The starting design was a 64-residue minibinder directed at a PTS EIIA type-4 domain-containing protein from Eubacteriales, whose sequence here may represent a single domain.

Target sequence: MARQILIATHASMAAGIKDSLGILAGNTDNITVINCFTEVPNPKPVIEEFFNNLPEEDELIVMTDLMAGSVNQMFMNYVPQRKFHLITGTNLPMALQIALCFEEEVTVDYIMESIAMAKEEIKYVNAEMAKFEEPDSDDDLF

Starting design: MTADERFLAILDEAKRVAAAGDLKGAERVLRLLKRNIANGPFRGAQIYATRIFEPYVERQRRRQ

Predicted starting complex, target first:
């Protein structure tokens, strides 16, 4: 049993995520990308071929860009037919959580925790920095 | 060995000890990940890898 990761997005966002994971998570040989509607103008046959060639014992995690977008919907069609995890709204922290999952199995609990953590990484950094720059009153100094 | 090669070697070891269920090895790898191996482009990667690996090691400790 192997862990397969598939990243599929509008245009080359998928390739960019895989490239970043190569630096941040190491080996990415288990990561397949589909750059939809540019490199792969018609993704449906490529997706169908991927599922047809996927060993039944392999664990599959799919990450797409936009909930209910055309890429995501193509994979939603497979959810009733095949056992795999489908995640969308992907950012680099989410992809990193999946790529570096050290557990023997990627569980629903792991996915839900990873989603919560990935959402927290979307920050307005100016506001975060302002929290540390506000002066505290220190009455002991006077 | 460069700082990025060292980090990737430690990360490969993390994957290996996790696949083997080697708790003592995992604890050693966690200590290496927590060291400031380099200031530079891989510091962020080290932080994120540690953030993922440490809870894994803690869960393995509880199972043993």
């Amino acid at each position: 049993m192997a862990r397969q990761i598939l990243i599929a997005t509008h245009a080359s966002m998928a390739a960019g995520i895989k490239d970043s994971l190569g630096i941040l998570a190491g080996n990415t040989d288990n990561i397949t990308v589909i750059n939809c509607f540019t490199e792969v103008p018609n993704p449906k046959p490529v997706i169908e071929e991927f599922f047809n060639n996927l060993p039944e014992e392999d664990e599959l995690i799919v990450m797409t860009d936009l909930m209910a977008g055309s890429v995501n919907q193509m994979f939603m069609n497979y959810v009733p037919q095949r056992k795999f995890h489908l995640i969308t709204g992907t950012n680099l922290p989410m992809a990193l959580q999946i790529a570096l999952c050290f557990e023997e199995e990627v569980t629903v609990d792991y996915i839900m925790e990873s989603i919560a953590m990935a959402k927290e990484e979307i920050k307005y950094v100016n506001a975060e920095m302002a929290k540390f720059e506000e002066p505290d009153s220190d009455d002991d100094l006077f | 060995m460069t700082a990025d090669e060292r980090f990737l070697a430690i990360l490969d070891e993390a994957k290996r000890v996790a696949a083997a269920g080697d708790l003592k090895g995992a604890e050693r790898v966690l200590r290496l990940l927590k060291r400031n191996i380099a200031n530079g482009p891989f510091r962020g990667a080290q932080i994120y890898a540690t953030r993922i690996f440490e809870p894994y090691v803690e869960r393995q400790r509880r199972r043993q």

Nothing was tested at the bench, and all structures and binding effects came from computation.

The binder sat against the target with helices 1 and 3. Binder A14, A18, I52, F53 and Y56 surrounded target F102, while L11, K15, F42 and A45 met the target's I23–A25 stretch. Binder Y48 lay against target L96 and E121, and binder R51 and R59 formed salt bridges with target E121 and E103, respectively. Every substitution was made in the binder and judged against the reference, the best design so far, which was initially the starting design.

## Variant 1: I52V+Y56N

In helix 3, I52 had packed against target Q97, L100 and F102, and Y56 against target F102 and E103. Predicted binding was reduced. The variant could not be placed with confidence, so its contacts were unknown. Both replacements were smaller and may have left target F102 less well covered.

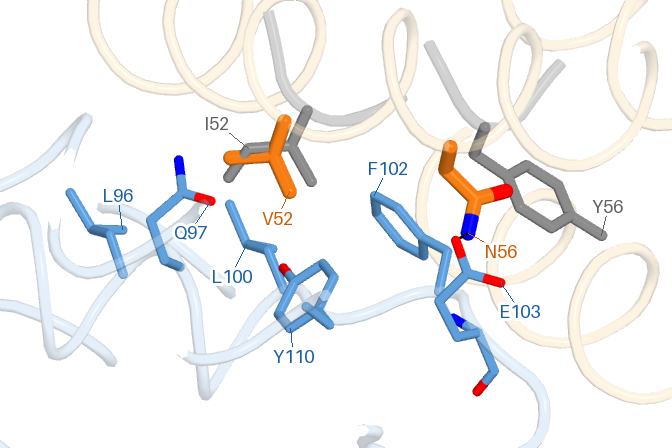
I52V+Y56N by target L100, F102 and E103, with old side chains gray, new ones orange and target residues blue. These views use one predicted model apiece and draw its polar contacts as dashes; the description keeps to bonds found in a majority of the models.

## Variant 2: A18L+R51F

A18 in helix 1 had rested on target F102, and R51 in helix 3 had paired with target E121. The variant came out far behind in the prediction, with no reliable pose. Phenylalanine could not form the salt bridge, and leucine may have crowded target F102, but their effects were not separated.

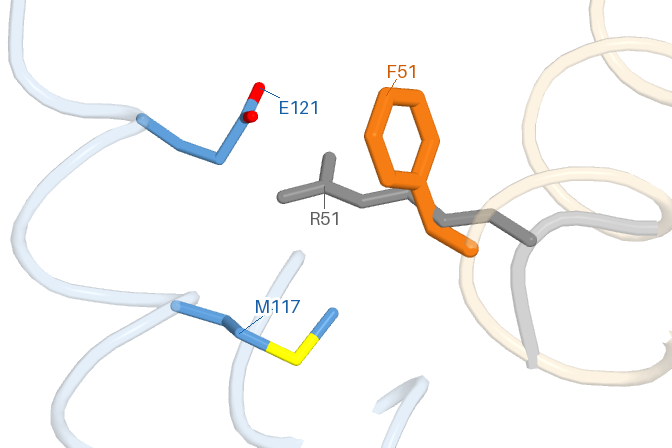
R51F by target M117 and E121, with the variant laid onto the earlier pose.

## Variant 3: F7M+I52V

F7 in helix 1 had only grazed target I23 and L24, whereas I52 had packed on target Q97, L100 and F102. A predicted loss followed, and the docking was uncertain. I52V had now appeared in two losing pairs, hinting that valine was too short, although it was never tried alone.

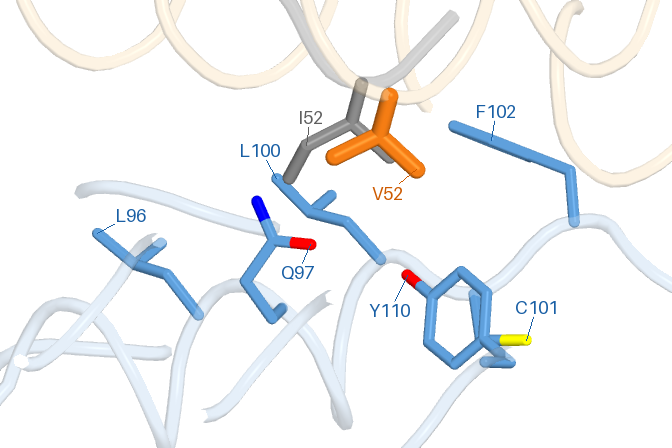
I52V among target L96, Q97, L100 and F102.

## Variant 4: L8A+R59F

L8 in helix 1 had brushed target I23 and G26, and R59 in helix 3 had formed a salt bridge with target E103. This pair came out behind in the prediction. No dependable pose emerged, but removing a positive charge beside a glutamate was a plausible cost, as was shortening L8.

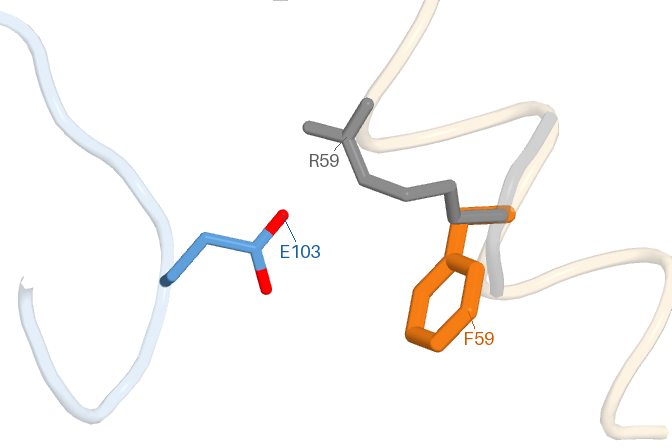
R59F beside target E103.

## Variant 5: F7Y+L11I

Both positions lay in helix 1, where F7 had made marginal contact with target I23 and L24, and L11 had packed on target A25 and L100. Predicted binding was improved, and F7Y+L11I was carried into the new reference.

Y7 packed on target L24 and hydrogen-bonded to its backbone, while I11 retained only target A25. Binder F42 and A45 lost their packing on target I23 and L24, respectively. The added hydroxyl may have helped by engaging the backbone, though neither substitution could be credited alone.

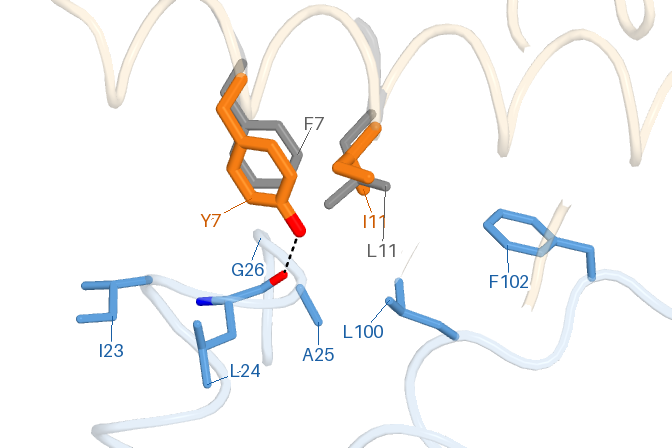
F7Y+L11I near target L24, A25 and L100.

## Variant 6: Y48Q

Y48 in helix 3 had packed on target P93, L96 and E121, also hydrogen-bonding to that glutamate. Predicted binding was essentially unchanged, so tyrosine stayed. Q48 kept target L96 and hydrogen-bonded to target Q97 and the P93 backbone, while binder F42 and A45 gained packing on target L24. These contacts may have offset the loss of the ring.

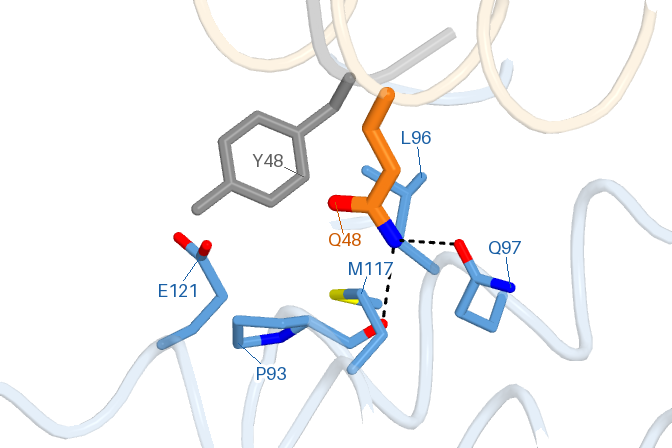
Y48Q among target P93, L96, Q97 and E121.

## Variant 7: F53E+R59L

In helix 3, F53 had lain against target F102 and R59 had paired with target E103. The result was a large predicted loss, without a trustworthy pose. Putting a carboxylate beside an aromatic ring and removing the partner of an acidic residue could each have contributed.

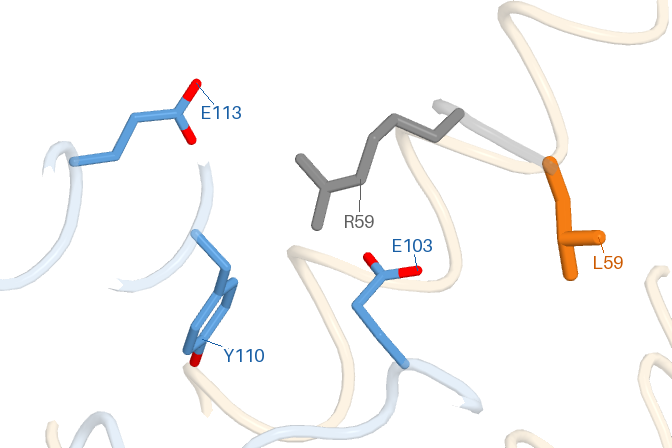
R59L near target E103, Y110 and E113, with the variant laid onto the earlier pose.

## Variant 8: P55N

P55, within helix 3, had made no consistent contact with the target. The variant came out far ahead in the prediction, and P55N joined the reference.

N55 itself only skimmed target M117. Binder L8 gained packing on target A25, and F42 on target I23 and L24, while Y7 lost its packing on target L24 and Y48 its hydrogen bond to target E121. Asparagine's own contact hardly explained the gain. Proline lacks the backbone NH needed for helical hydrogen bonding, so removing it probably let helix 3 sit better.

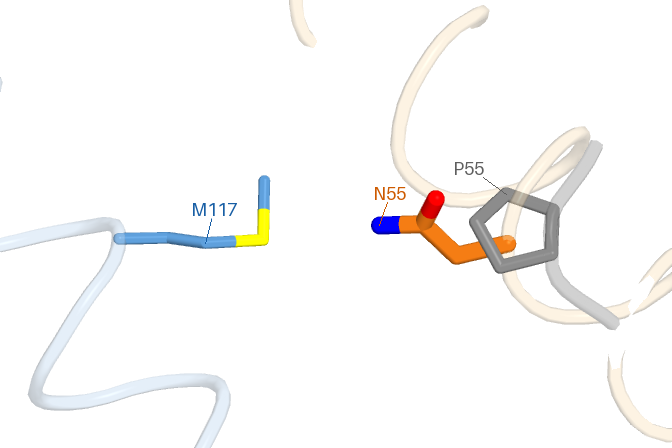
P55N near target M117.

## Variant 9: L8Y+R63K

L8 had packed on target A25, and R63, at the end of helix 3, had formed a salt bridge with target E103. Predicted binding was reduced.

Y8 packed on target L24 and hydrogen-bonded to its backbone, but K63 scarcely reached target E103. Binder K15 lost its hydrogen bond to the target A25 backbone, and I52 lost target L96. The new contacts apparently did not repay these losses.

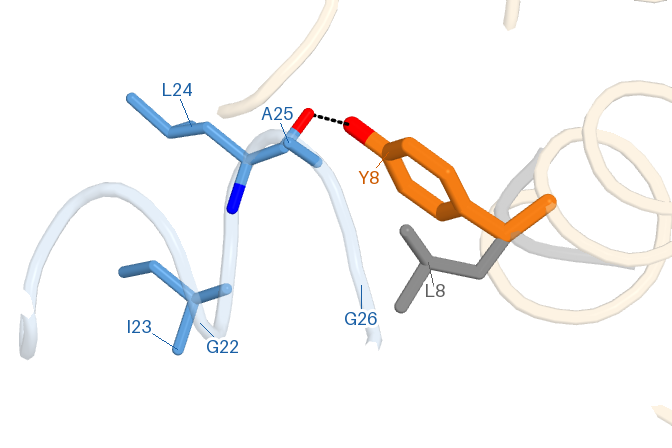
L8Y along target I23, L24, A25 and G26.

## Variant 10: F42D+R59K

In helix 3, F42 had covered target I23 and L24. R59 had packed on target E103 and Y110 and formed salt bridges with target E103 and E113. The pair gave a predicted loss.

D42 retained only target L24, and K59 only the bridge to target E113. Aspartate was probably a poor match for the nonpolar patch, and lysine may have been less able than arginine's broad guanidinium group to span two carboxylates.

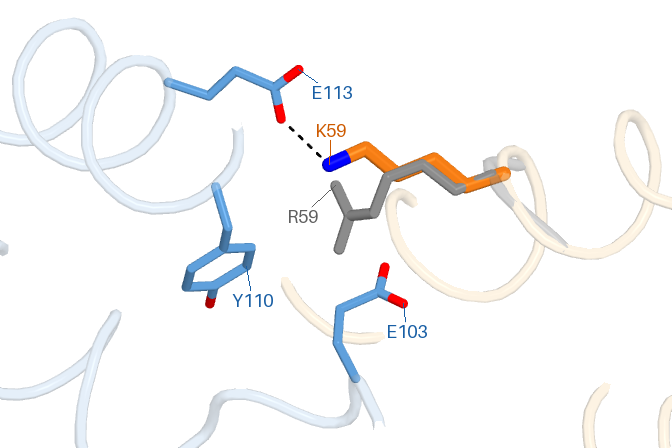
R59K near target E103, Y110 and E113.

## Variant 11: Y48W+F53W

Y48 had packed on target P93, L96, Q97 and E121, with hydrogen bonds to target Q97 and the P93 backbone. F53 had rested on target F102. Predicted binding was sharply reduced.

W48 reached target M117 but gave up target L96 and both hydrogen bonds, while W53 still met target F102. Binder Y7 regained target L24, but L8 lost target A25, I52 lost target L96, and R51 lost its salt bridge to target E121. The larger rings may have unsettled the fit.

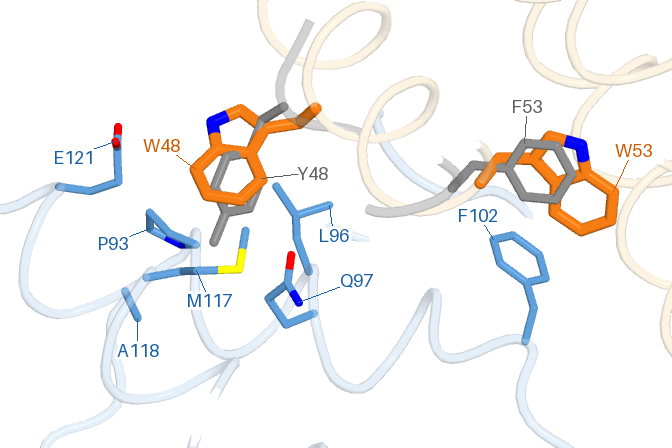
Y48W+F53W with target P93, Q97, F102, M117 and E121.

## Variant 12: I11F+I52Y

I11 had only lightly touched target A25, L100 and F102, while I52 had nestled against target L96, Q97, L100 and F102. The variant fell far behind in the prediction, and its placement was unresolved. Two aromatic rings directed toward the same patch may have overfilled it.

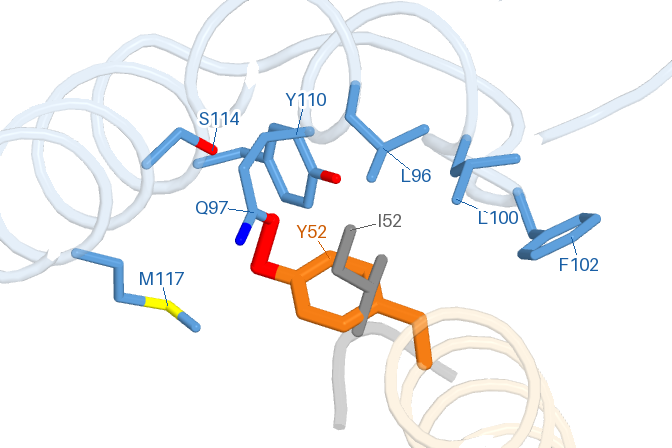
I52Y among target L96, Q97, L100 and F102.

## Variant 13: A18F+F53L

A18 and F53 had both packed on target F102, from helices 1 and 3. A large predicted loss resulted.

Both replacements kept that contact, and L53 added target L100. Binder L8 and I11 gained packing along target I23–A25, but A14 lost target F102, Y48 lost its packing on target Q97, and R51 lost its bridge to target E121. Moving bulk between the helices may have shifted the binder, though the contacts did not explain the size of the loss.

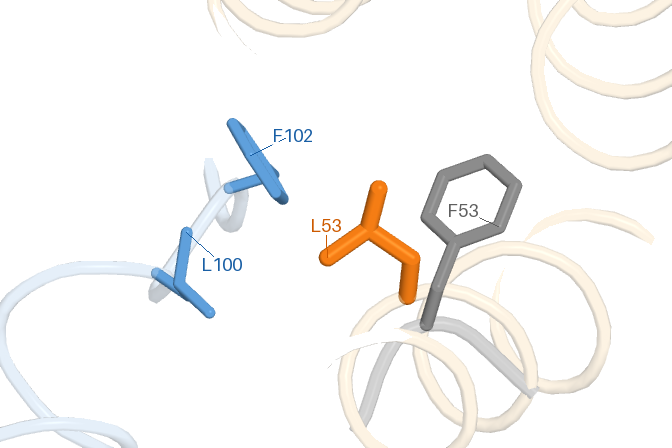
F53L beside target L100 and F102.

## Variant 14: Y7F+F53D

Y7 had no lasting target contact in this reference, while F53 had packed on target F102. Predicted binding was greatly reduced, and no convincing pose was found. As with F53E, an acid replacing a nonpolar contact was the likelier cause, although Y7F could have contributed.

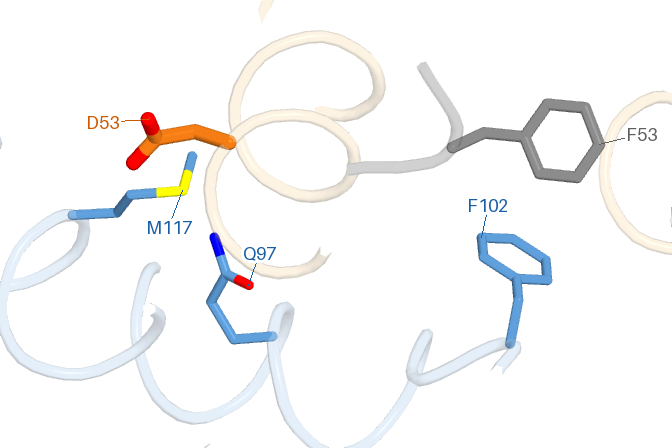
F53D near target Q97, F102 and M117, with the variant laid onto the earlier pose.

## Variant 15: I52M

I52 had packed on target L96, Q97, L100 and F102. On its own, this substitution came out behind in the prediction.

M52 kept only target Q97 and L100. Binder L8 and D12 gained contacts around target G26, but A45 lost target L24 and Y48 lost target P93. Together with the valine and tyrosine variants, this suggested that the site suited isoleucine's size and branched shape.

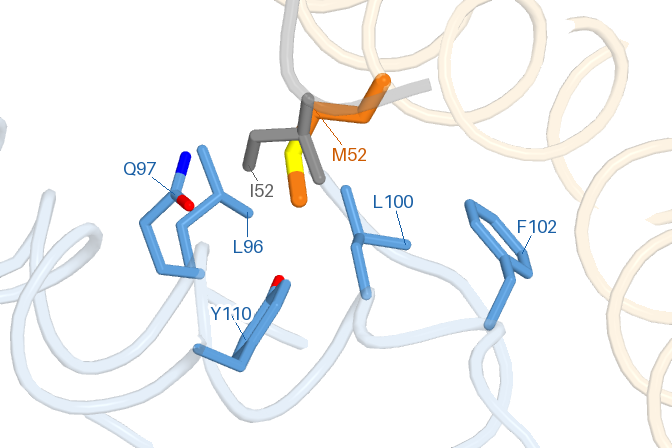
I52M among target L96, Q97, L100 and F102.

## Variant 16: L8I+A49M

L8 had packed on target A25, and A49 in helix 3 had just grazed target L100. This brought a predicted gain, and both substitutions were kept.

I8 packed along target L24, A25 and G26, while M49 reached target L24, A25, L96 and L100. Binder K15 lost its hydrogen bond to the target A25 backbone, and R51 its salt bridge to target E121. Methionine plausibly filled space that alanine had left empty, but its share could not be separated from that of L8I.

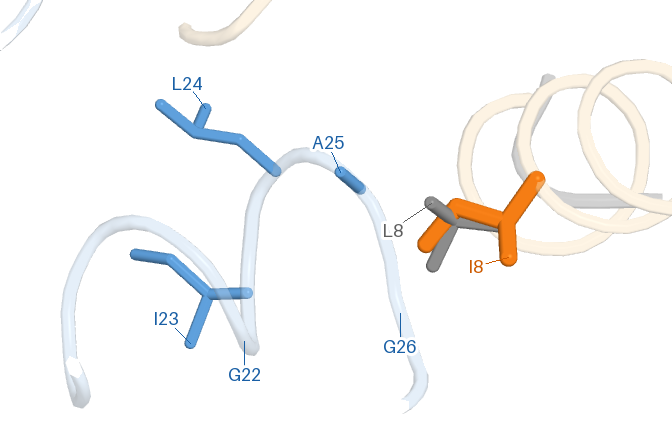
L8I along target L24, A25 and G26.

## The resulting design

The best design overall was variant 16, carrying F7Y+L8I+L11I+A49M+P55N. It came out far ahead of the start in the prediction, with a confidently modelled interface.

Final design: MTADERYIAIIDEAKRVAAAGDLKGAERVLRLLKRNIANGPFRGAQIYMTRIFENYVERQRRRQ

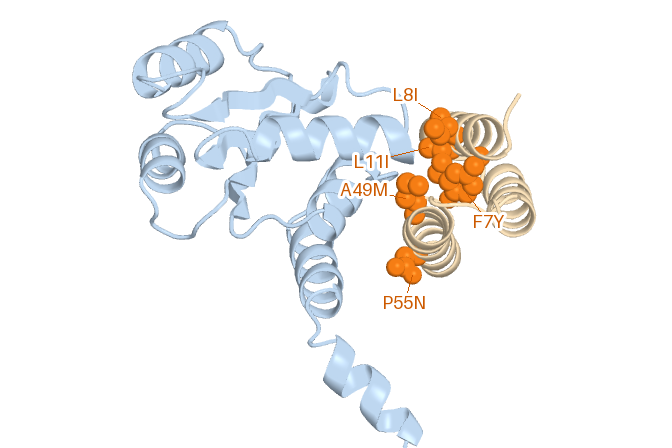
The whole final complex, with the target pale blue, the binder pale orange and side chains that differ from the start as orange spheres.

## What the predictions favored

The predictions favored close nonpolar packing on two adjoining target patches. Around target L96, L100 and F102, that meant isoleucine at binder position 52, phenylalanine at 53, tyrosine at 56 and small alanines at 14 and 18. Along target I23–G26, it meant hydrophobic I8 and F42, with M49 linking the patches.

Binder position 48 accepted tyrosine or glutamine, each able to hydrogen-bond to target Q97 and the P93 backbone. Arginines at binder positions 59 and 63 suited target E103, with R59 also reaching target E113, whereas the bridge from binder R51 to target E121 appeared dispensable.

The clearest things to avoid were proline at binder position 55 and methionine at 52. Paired substitutions also argued, less directly, against acids at binder positions 42 and 53, extra bulk at 18, 48, 52 and 53, and replacing R59.